Shaping a nanobody against a DUF771 domain-containing protein

A glutamate sits on a helix of the DUF771 domain-containing protein from Mammaliicoccus, an acidic side chain on a surface that also offers arginines, leucines and isoleucines. This protein is our target, and the binder is a nanobody.

Target sequence: MNTLLNIDLLNELIDQRVDEKLKELRNEQLPREMTMKELVAETGWSEYYIKKNIINRNYFRRKIEPFTTFSKNGRGKFSFDRRKMIEFIEEYKEEIIERAKNG

Starting nanobody: QVQLVESGGALVQPGGSLRLSCAASGFLFLLFPIRWYRQAPGKEREWVAYISLFFGRTSYEDSVKGRFTISRDDARNTVYLQMNSLKPEDTAVYYCAKAYTPSDEDDADSWGQGTQVTVSS

A model of the two together, with the target as the first chain:
Amino acid sequence: MNTLLNIDLLNELIDQRVDEKLKELRNEQLPREMTMKELVAETGWSEYYIKKNIINRNYFRRKIEPFTTFSKNGRGKFSFDRRKMIEFIEEYKEEIIERAKNG
Amino acid sequence: QVQLVESGGALVQPGGSLRLSCAASGFLFLLFPIRWYRQAPGKEREWVAYISLFFGRTSYEDSVKGRFTISRDDARNTVYLQMNSLKPEDTAVYYCAKAYTPSDEDDADSWGQGTQVTVSS
């Protein structure tokens, strides 16, 4: 009941709410499809790294297949559902890096 | 229409620090990665630092790694470049621009006037 207001905690909650709202705005305003080039920019991983450690690894490939369009026979380009790919990276980034170290 | 305004440039001594700001008037700033560039007298414009949109992934040109830090305050619609341990070779006009990738060759859609940083004793 008589809890003192913690200014630092309040500022953290405000920052979190602002970040959440900006993420929602970006998802509403950006194209739903995300390109490989955009994924490279967001992660800092090369296209080779992404292919080797996500697309060509069965464990991760099964997770992204429902929202990924794969390049076929040199036609078309990789594309991903932006929201789902961002969520996938947020959830699995550390595991992707760890598995990449073990080959 | 997006208008980018750089500020914070000054005359400083070697070893000093400056913080540059890149502010925009509009919603498009929040929708794009941001890159800092610089152009020294008689040289071509070169990239300096990059920050991505969703993850805040940063990358830097080799000569500024460990000395410069790019950061983003989306609530204030502003990107910053903190420059530490400044050297005479950092003397340049600094520009910010929206970007799509850290390694893309594409020019920025438009350039502001930039902000002058001069490092001399």

The glutamate is target E42. Numbering runs sequentially along each chain and follows no antibody scheme. Every structure here is modeled, and every verdict on binding is a prediction from those models, not a measurement. Each mutant is made from the running best and compared with it, beginning with the starting nanobody, which has no reliable pose on the target.

1. Our calculations indicate that R57→H, in CDR2, favors complex formation. The nanobody now takes a defined position, with H57 resting against target T43 and G44. A compact, mostly neutral side chain may suit this helix end better than a long, charged one, although there are no earlier contacts to compare. H57 is carried forward.

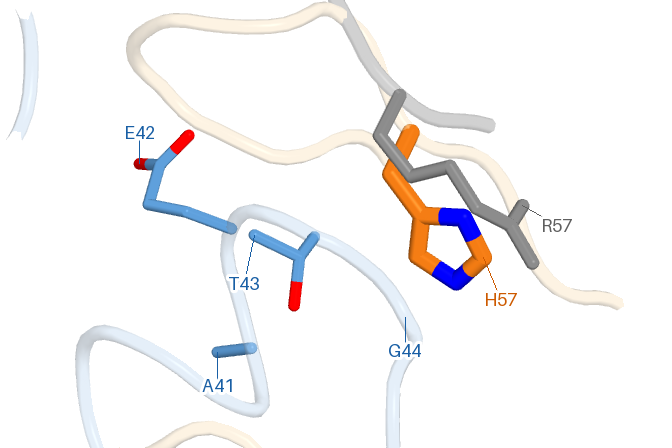
R57→H beside target A41, E42, T43 and G44, with the old side chain gray, the new one orange and target residues blue. Here and below, any dashes link polar atoms that lie close in one sampled model; some don't hold up in repeat predictions, and the text doesn't count them.

2. Applied to the running best, F54→E/T101→K is predicted to favor binding. In CDR2, F54 lay against target R26, L30, E42, R82 and I86. E54 keeps the backbone hydrogen bond to E42 and trades some packing for a salt bridge with R26. CDR3 position 101 makes no steady contact before or after, but nearby S103 now meets target L30 and hydrogen-bonds to target E38. Neither substitution can be credited alone, and both are kept.

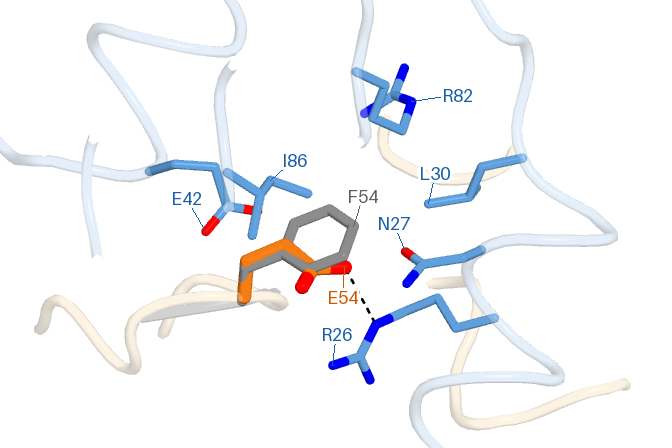
F54→E among target R26, L30, E42, R82 and I86.

3. For L53→V, in CDR2, the predicted direction of binding is sharply downward. The backbone of L53 hydrogen-bonded to both target R26 and E42. V53 still touches R26 but bonds only to E42, while binder E54 and S103 lose packing against target R26 and L30, respectively. Valine branches next to the backbone and may disturb the loop's shape. L53 stays.

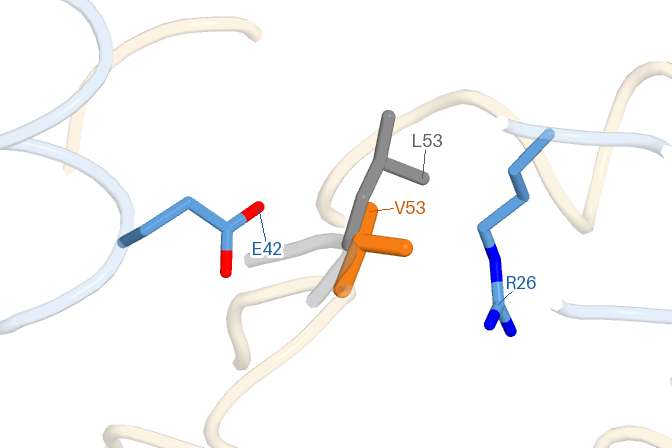
L53→V with target R26 and E42.

4. Our calculations indicate that S52→F, in CDR2, strongly disfavors complex formation. S52 hydrogen-bonded to both the side chain and the backbone of target E42, whereas the mutant cannot be placed with confidence. Phenylalanine has no hydroxyl to offer and is probably too large for the space. S52 is retained.

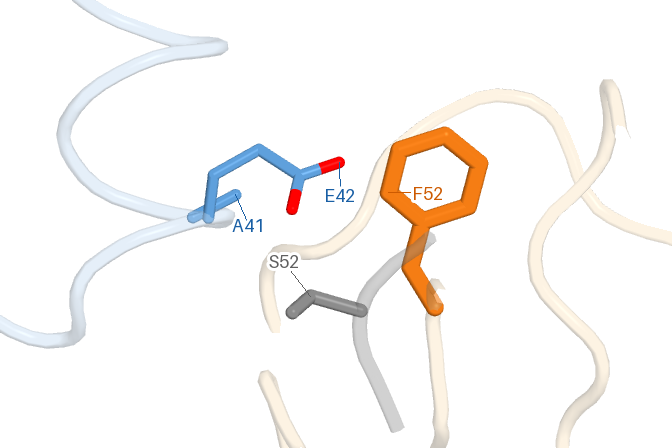
S52→F laid onto the earlier design's pose, near target A41 and E42.

5. Applied to the running best, F55→L in CDR2 is expected to favor binding. L55 preserves the backbone hydrogen bond to target E42 and the packing against E42, I86, I89 and E90, giving up only T43. Elsewhere, binder L30 reaches target L22, and binder S103 leaves target L30. Binder E54 loses its packing and salt bridge with target R26, settling against target L30 and near the like charge of E42. Leucine may fit the isoleucine patch more comfortably than a rigid ring, and it joins the running best.

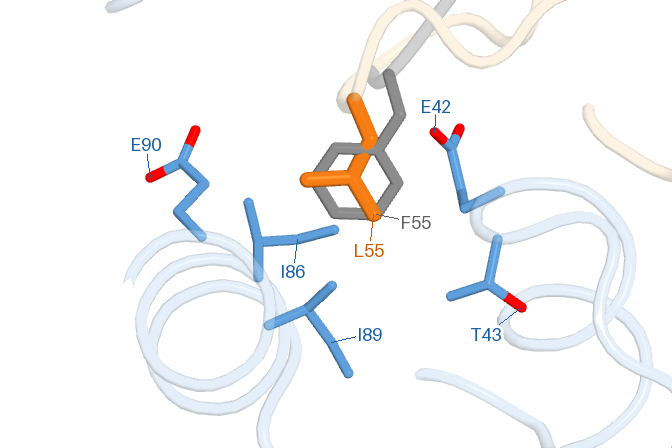
F55→L against target E42, T43, I86, I89 and E90.

6. For L53→V, now in the presence of L55, the predicted direction of binding is downward. V53 holds the backbone hydrogen bond to target E42 but loses the one to R26, along with leucine's packing against target R26 and L30. Binder S52 also loses its bond to the E42 backbone. Two backgrounds now suggest that leucine's reach and shape matter beyond its hydrophobicity. L53 remains.

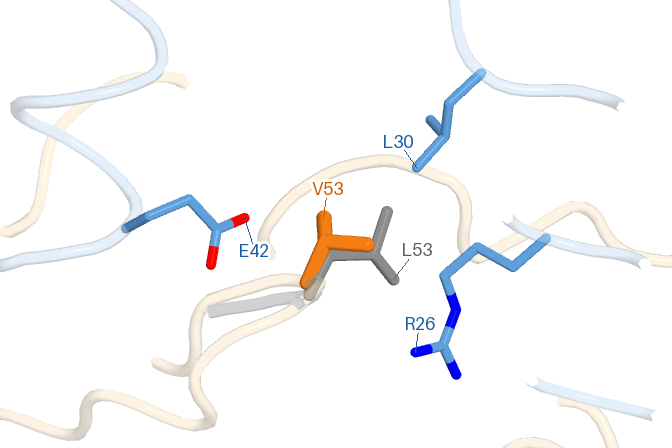
L53→V with target R26, L30 and E42.

7. Our calculations indicate that L55→T strongly disfavors complex formation. Leucine covered target I86 and I89, and with threonine no dependable pose emerges. A short, polar side chain would probably leave these isoleucines poorly covered while bringing a hydroxyl into nonpolar surroundings. The substitution is dropped.

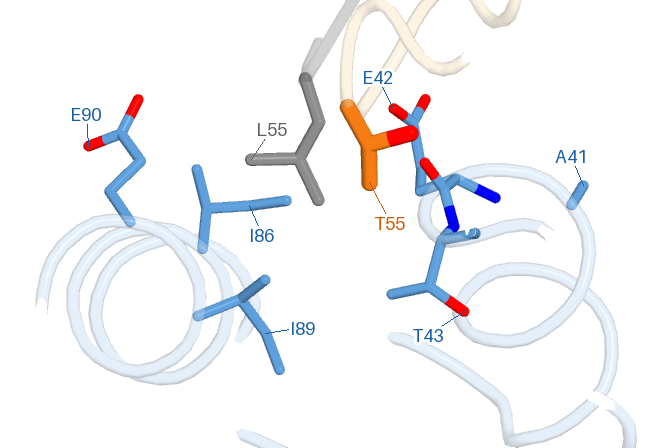
L55→T laid onto the earlier design's pose, near target E42, I86, I89 and E90.

8. Applied to the running best, L53→V/E54→M is predicted to disfavor binding strongly. V53 again keeps only its backbone bond to target E42, and binder S52 loses its bond to that residue's backbone. M54 adds packing against target R26 and removes the charge repulsion with E42, but forfeits the salt bridge that E54 makes with target R82 in the running best. Binder P102 gains contact with target K37. The pair fares worse than L53→V alone, suggesting that the glutamate is worth more than the added packing. Neither substitution is kept.

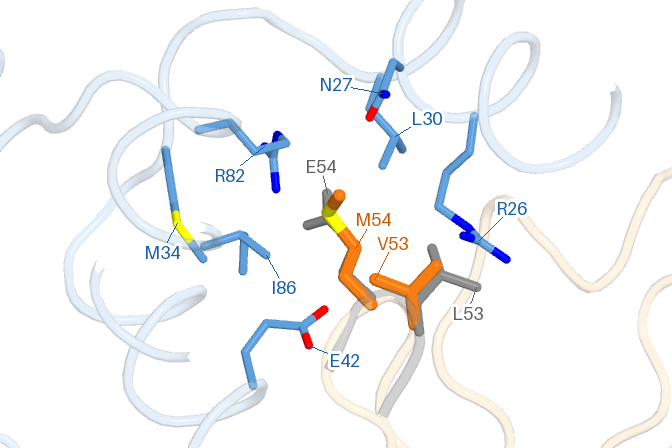
L53→V/E54→M among target R26, L30, E42, R82 and I86.

9. For L55→F/P102→G, the computed direction of binding is steeply downward. F55 regains target T43, and binder E54 recovers its salt bridge to target R26, but binder L31 and E54 both lose contact with target L30. In CDR3, P102 only grazed target E38, and G102 merely brushes K37 and E38. Undoing mutant 5 probably costs something, and glycine may loosen the loop, but their shares cannot be separated. Both are discarded.

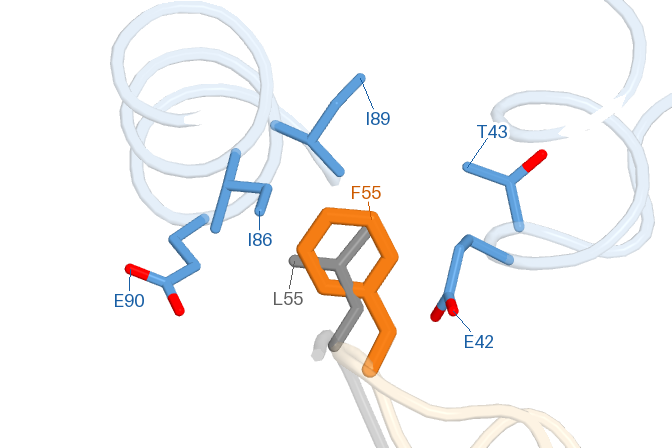
L55→F against target E42, T43, I86, I89 and E90.

10. Our calculations indicate that L55→Y greatly disfavors complex formation. Leucine's contacts with target E42, I86, I89 and E90 give way to a model with no trustworthy placement. Phenylalanine does support a pose here, so the likely difficulty is tyrosine's hydroxyl, which adds length and is costly to bury without a partner. L55 stays.

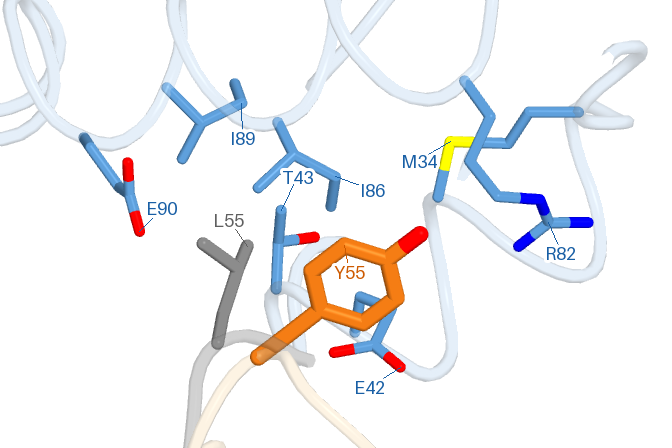
L55→Y laid onto the earlier design's pose, near target M34, E42, R82, I86 and I89.

11. Applied to the running best, E54→K is expected to disfavor binding heavily. E54 paired with target R82 while lying close to target E42. Lysine might seem a good partner for E42, yet the mutant has no convincing pose. Repulsion from target R82 and R26 plausibly outweighs that attraction. E54 is retained.

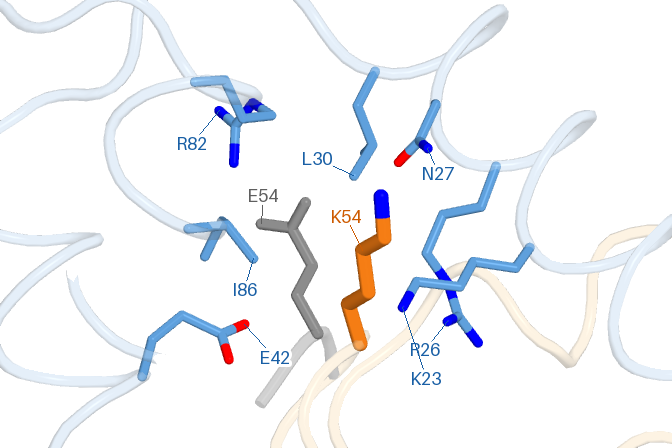
E54→K laid onto the earlier design's pose, near target K23, R26, E42 and R82.

12. For L30→N, in the binder's CDR1, predicted binding moves downward. The leucine lay along target L22, L25 and R26, with a backbone hydrogen bond to R26. Asparagine only skims L22 and R26, and binder S52 loses its bond to the target E42 backbone. A small amide appears to be a poor match for this leucine-rich helix face. The running best is unchanged.

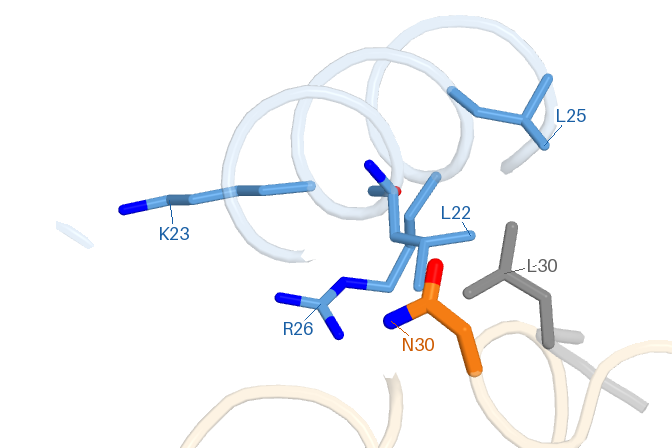
Binder L30→N beside target L22, K23, L25 and R26.

13. Our calculations indicate that E105→R, in CDR3, strongly disfavors complex formation. E105 leaned on target K37 and formed a salt bridge with it, whereas the mutant finds no reliable position. The reversal would set two positive charges side by side, which likely explains the loss. E105 remains.

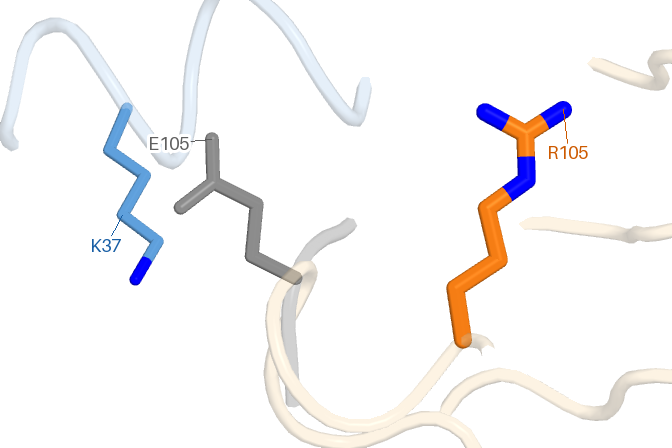
E105→R laid onto the earlier design's pose, beside target K37.

14. Applied to the running best, Y50→M in CDR2 is predicted to be roughly binding-neutral. Tyrosine and methionine each make only glancing contact with target A41, so the ring and its hydroxyl seem to contribute little to the interface. With no clear gain, Y50 stays.

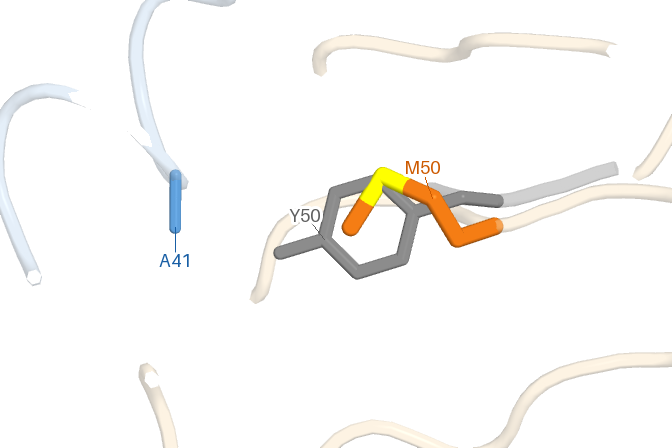
Y50→M beside target A41.

15. For H57→N, predicted binding shows essentially no change. H57 rested on target T43 and G44 and hydrogen-bonded to the T43 backbone. N57 lightly touches target E42, T43, G44 and K93, while binder L55 picks up contact with T43. Histidine's particular contacts thus look dispensable, and the gain in mutant 1 may owe more to removing arginine. The running best keeps H57.

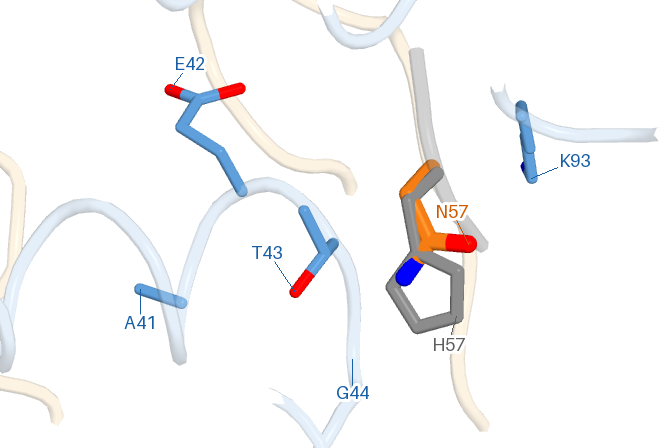
H57→N near target E42, T43, G44 and K93.

16. Our calculations indicate that binder L30→F disfavors complex formation. Phenylalanine keeps leucine's packing against target L22, L25 and R26 and the backbone bond to R26, so local contacts do not explain the result. Farther off, binder H57 and A75 gain contact with target E42 and V18, respectively, but binder L31 leaves target L30 and binder S52 loses its bond to the E42 backbone. The larger ring may nudge the nanobody out of register. It is not kept.

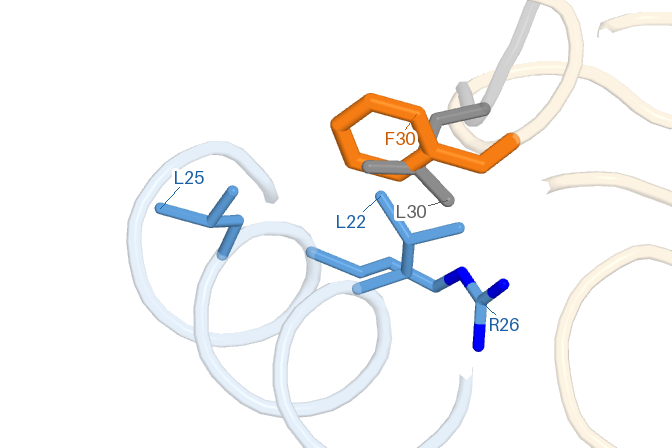
Binder L30→F against target L22, L25 and R26.

17. Applied to the running best, L31→D in CDR1 is predicted to disfavor binding strongly. L31 nestled against target R26, Q29 and L30, and with aspartate the model settles on no credible pose. Although an arginine is nearby, a short carboxylate probably cannot replace leucine's nonpolar surface and is costly to strip of water. L31 is retained.

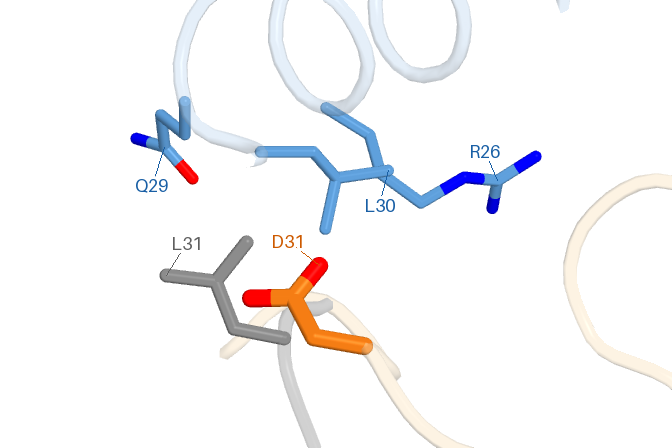
L31→D near target R26, Q29 and L30.

18. For L55→H, the expected direction of binding is sharply downward. Leucine's seat on target I86 and I89 is replaced by an uncertain placement of the whole nanobody. Histidine is fairly close to leucine in size, so polarity is the likelier cause, consistent with threonine and tyrosine at this position. L55 remains.

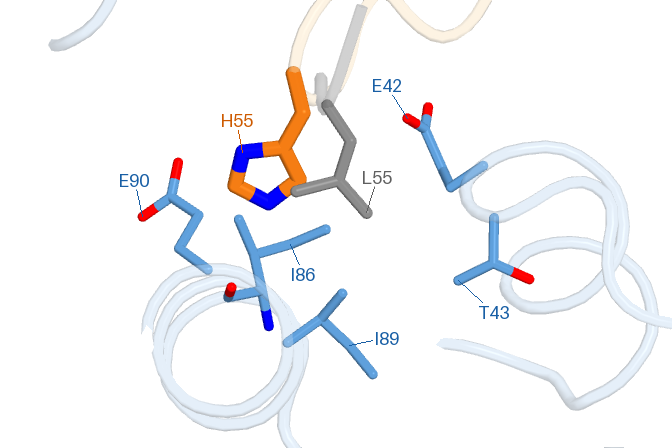
L55→H laid onto the earlier design's pose, near target E42, T43, I86, I89 and E90.

19. Our calculations indicate that binder L30→E strongly disfavors complex formation. The contact with target L25 and the backbone bond to target R26 disappear, leaving faint contact with L22 and R26, and the pose shifts. E30 forms no salt bridge with R26. As with asparagine, the inference is that this helix face needs a nonpolar partner. The substitution is dropped.

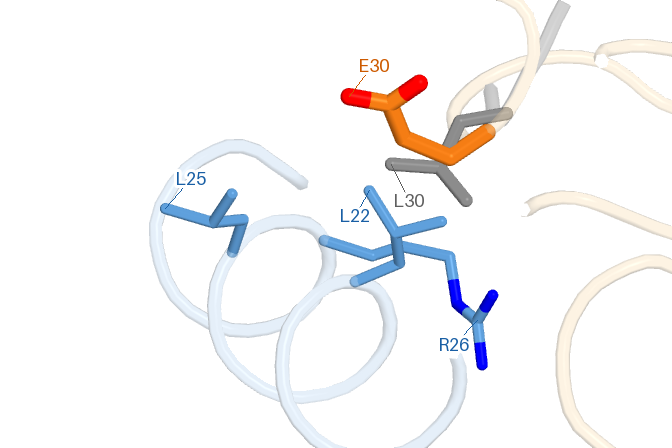
Binder L30→E beside target L22, L25 and R26.

The overall best is mutant 5, which carries F54→E/F55→L/R57→H/T101→K. It is predicted to bind far better than the starting nanobody, although confidence in its modeled interface is only moderate.

Final nanobody: QVQLVESGGALVQPGGSLRLSCAASGFLFLLFPIRWYRQAPGKEREWVAYISLELGHTSYEDSVKGRFTISRDDARNTVYLQMNSLKPEDTAVYYCAKAYKPSDEDDADSWGQGTQVTVSS

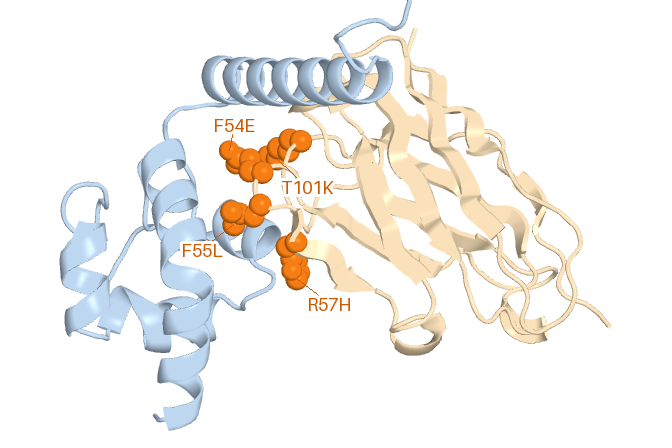
The whole final complex, with the target pale blue, the binder pale orange and side chains that differ from the start as orange spheres.

The predictions favor a binder whose CDR2 gathers around target E42, hydrogen-bonding to it through a small serine at position 52 and the backbone of positions 53 to 55. Position 53 prefers leucine to valine, reaching target R26 and L30. Position 55 needs a nonpolar side chain for target I86 and I89, with leucine ahead of phenylalanine. In CDR1, leucines at 30 and 31 cover the target from L22 to L30.

Around this core, the models favor acidic side chains facing basic ones: binder E54 with target R82, and binder E105 with target K37. Framework D74 also pairs with target R26, though no mutant tests it. There is some freedom at binder position 57, where histidine and asparagine fare alike, and at 50, which accepts methionine.

The changes predicted to weaken binding, and so to avoid, are a bulky ring at binder position 52, valine at 53, polar or charged side chains at 30, 31 and 55, phenylalanine at 30, and long, positively charged side chains at 54, 57 and 105.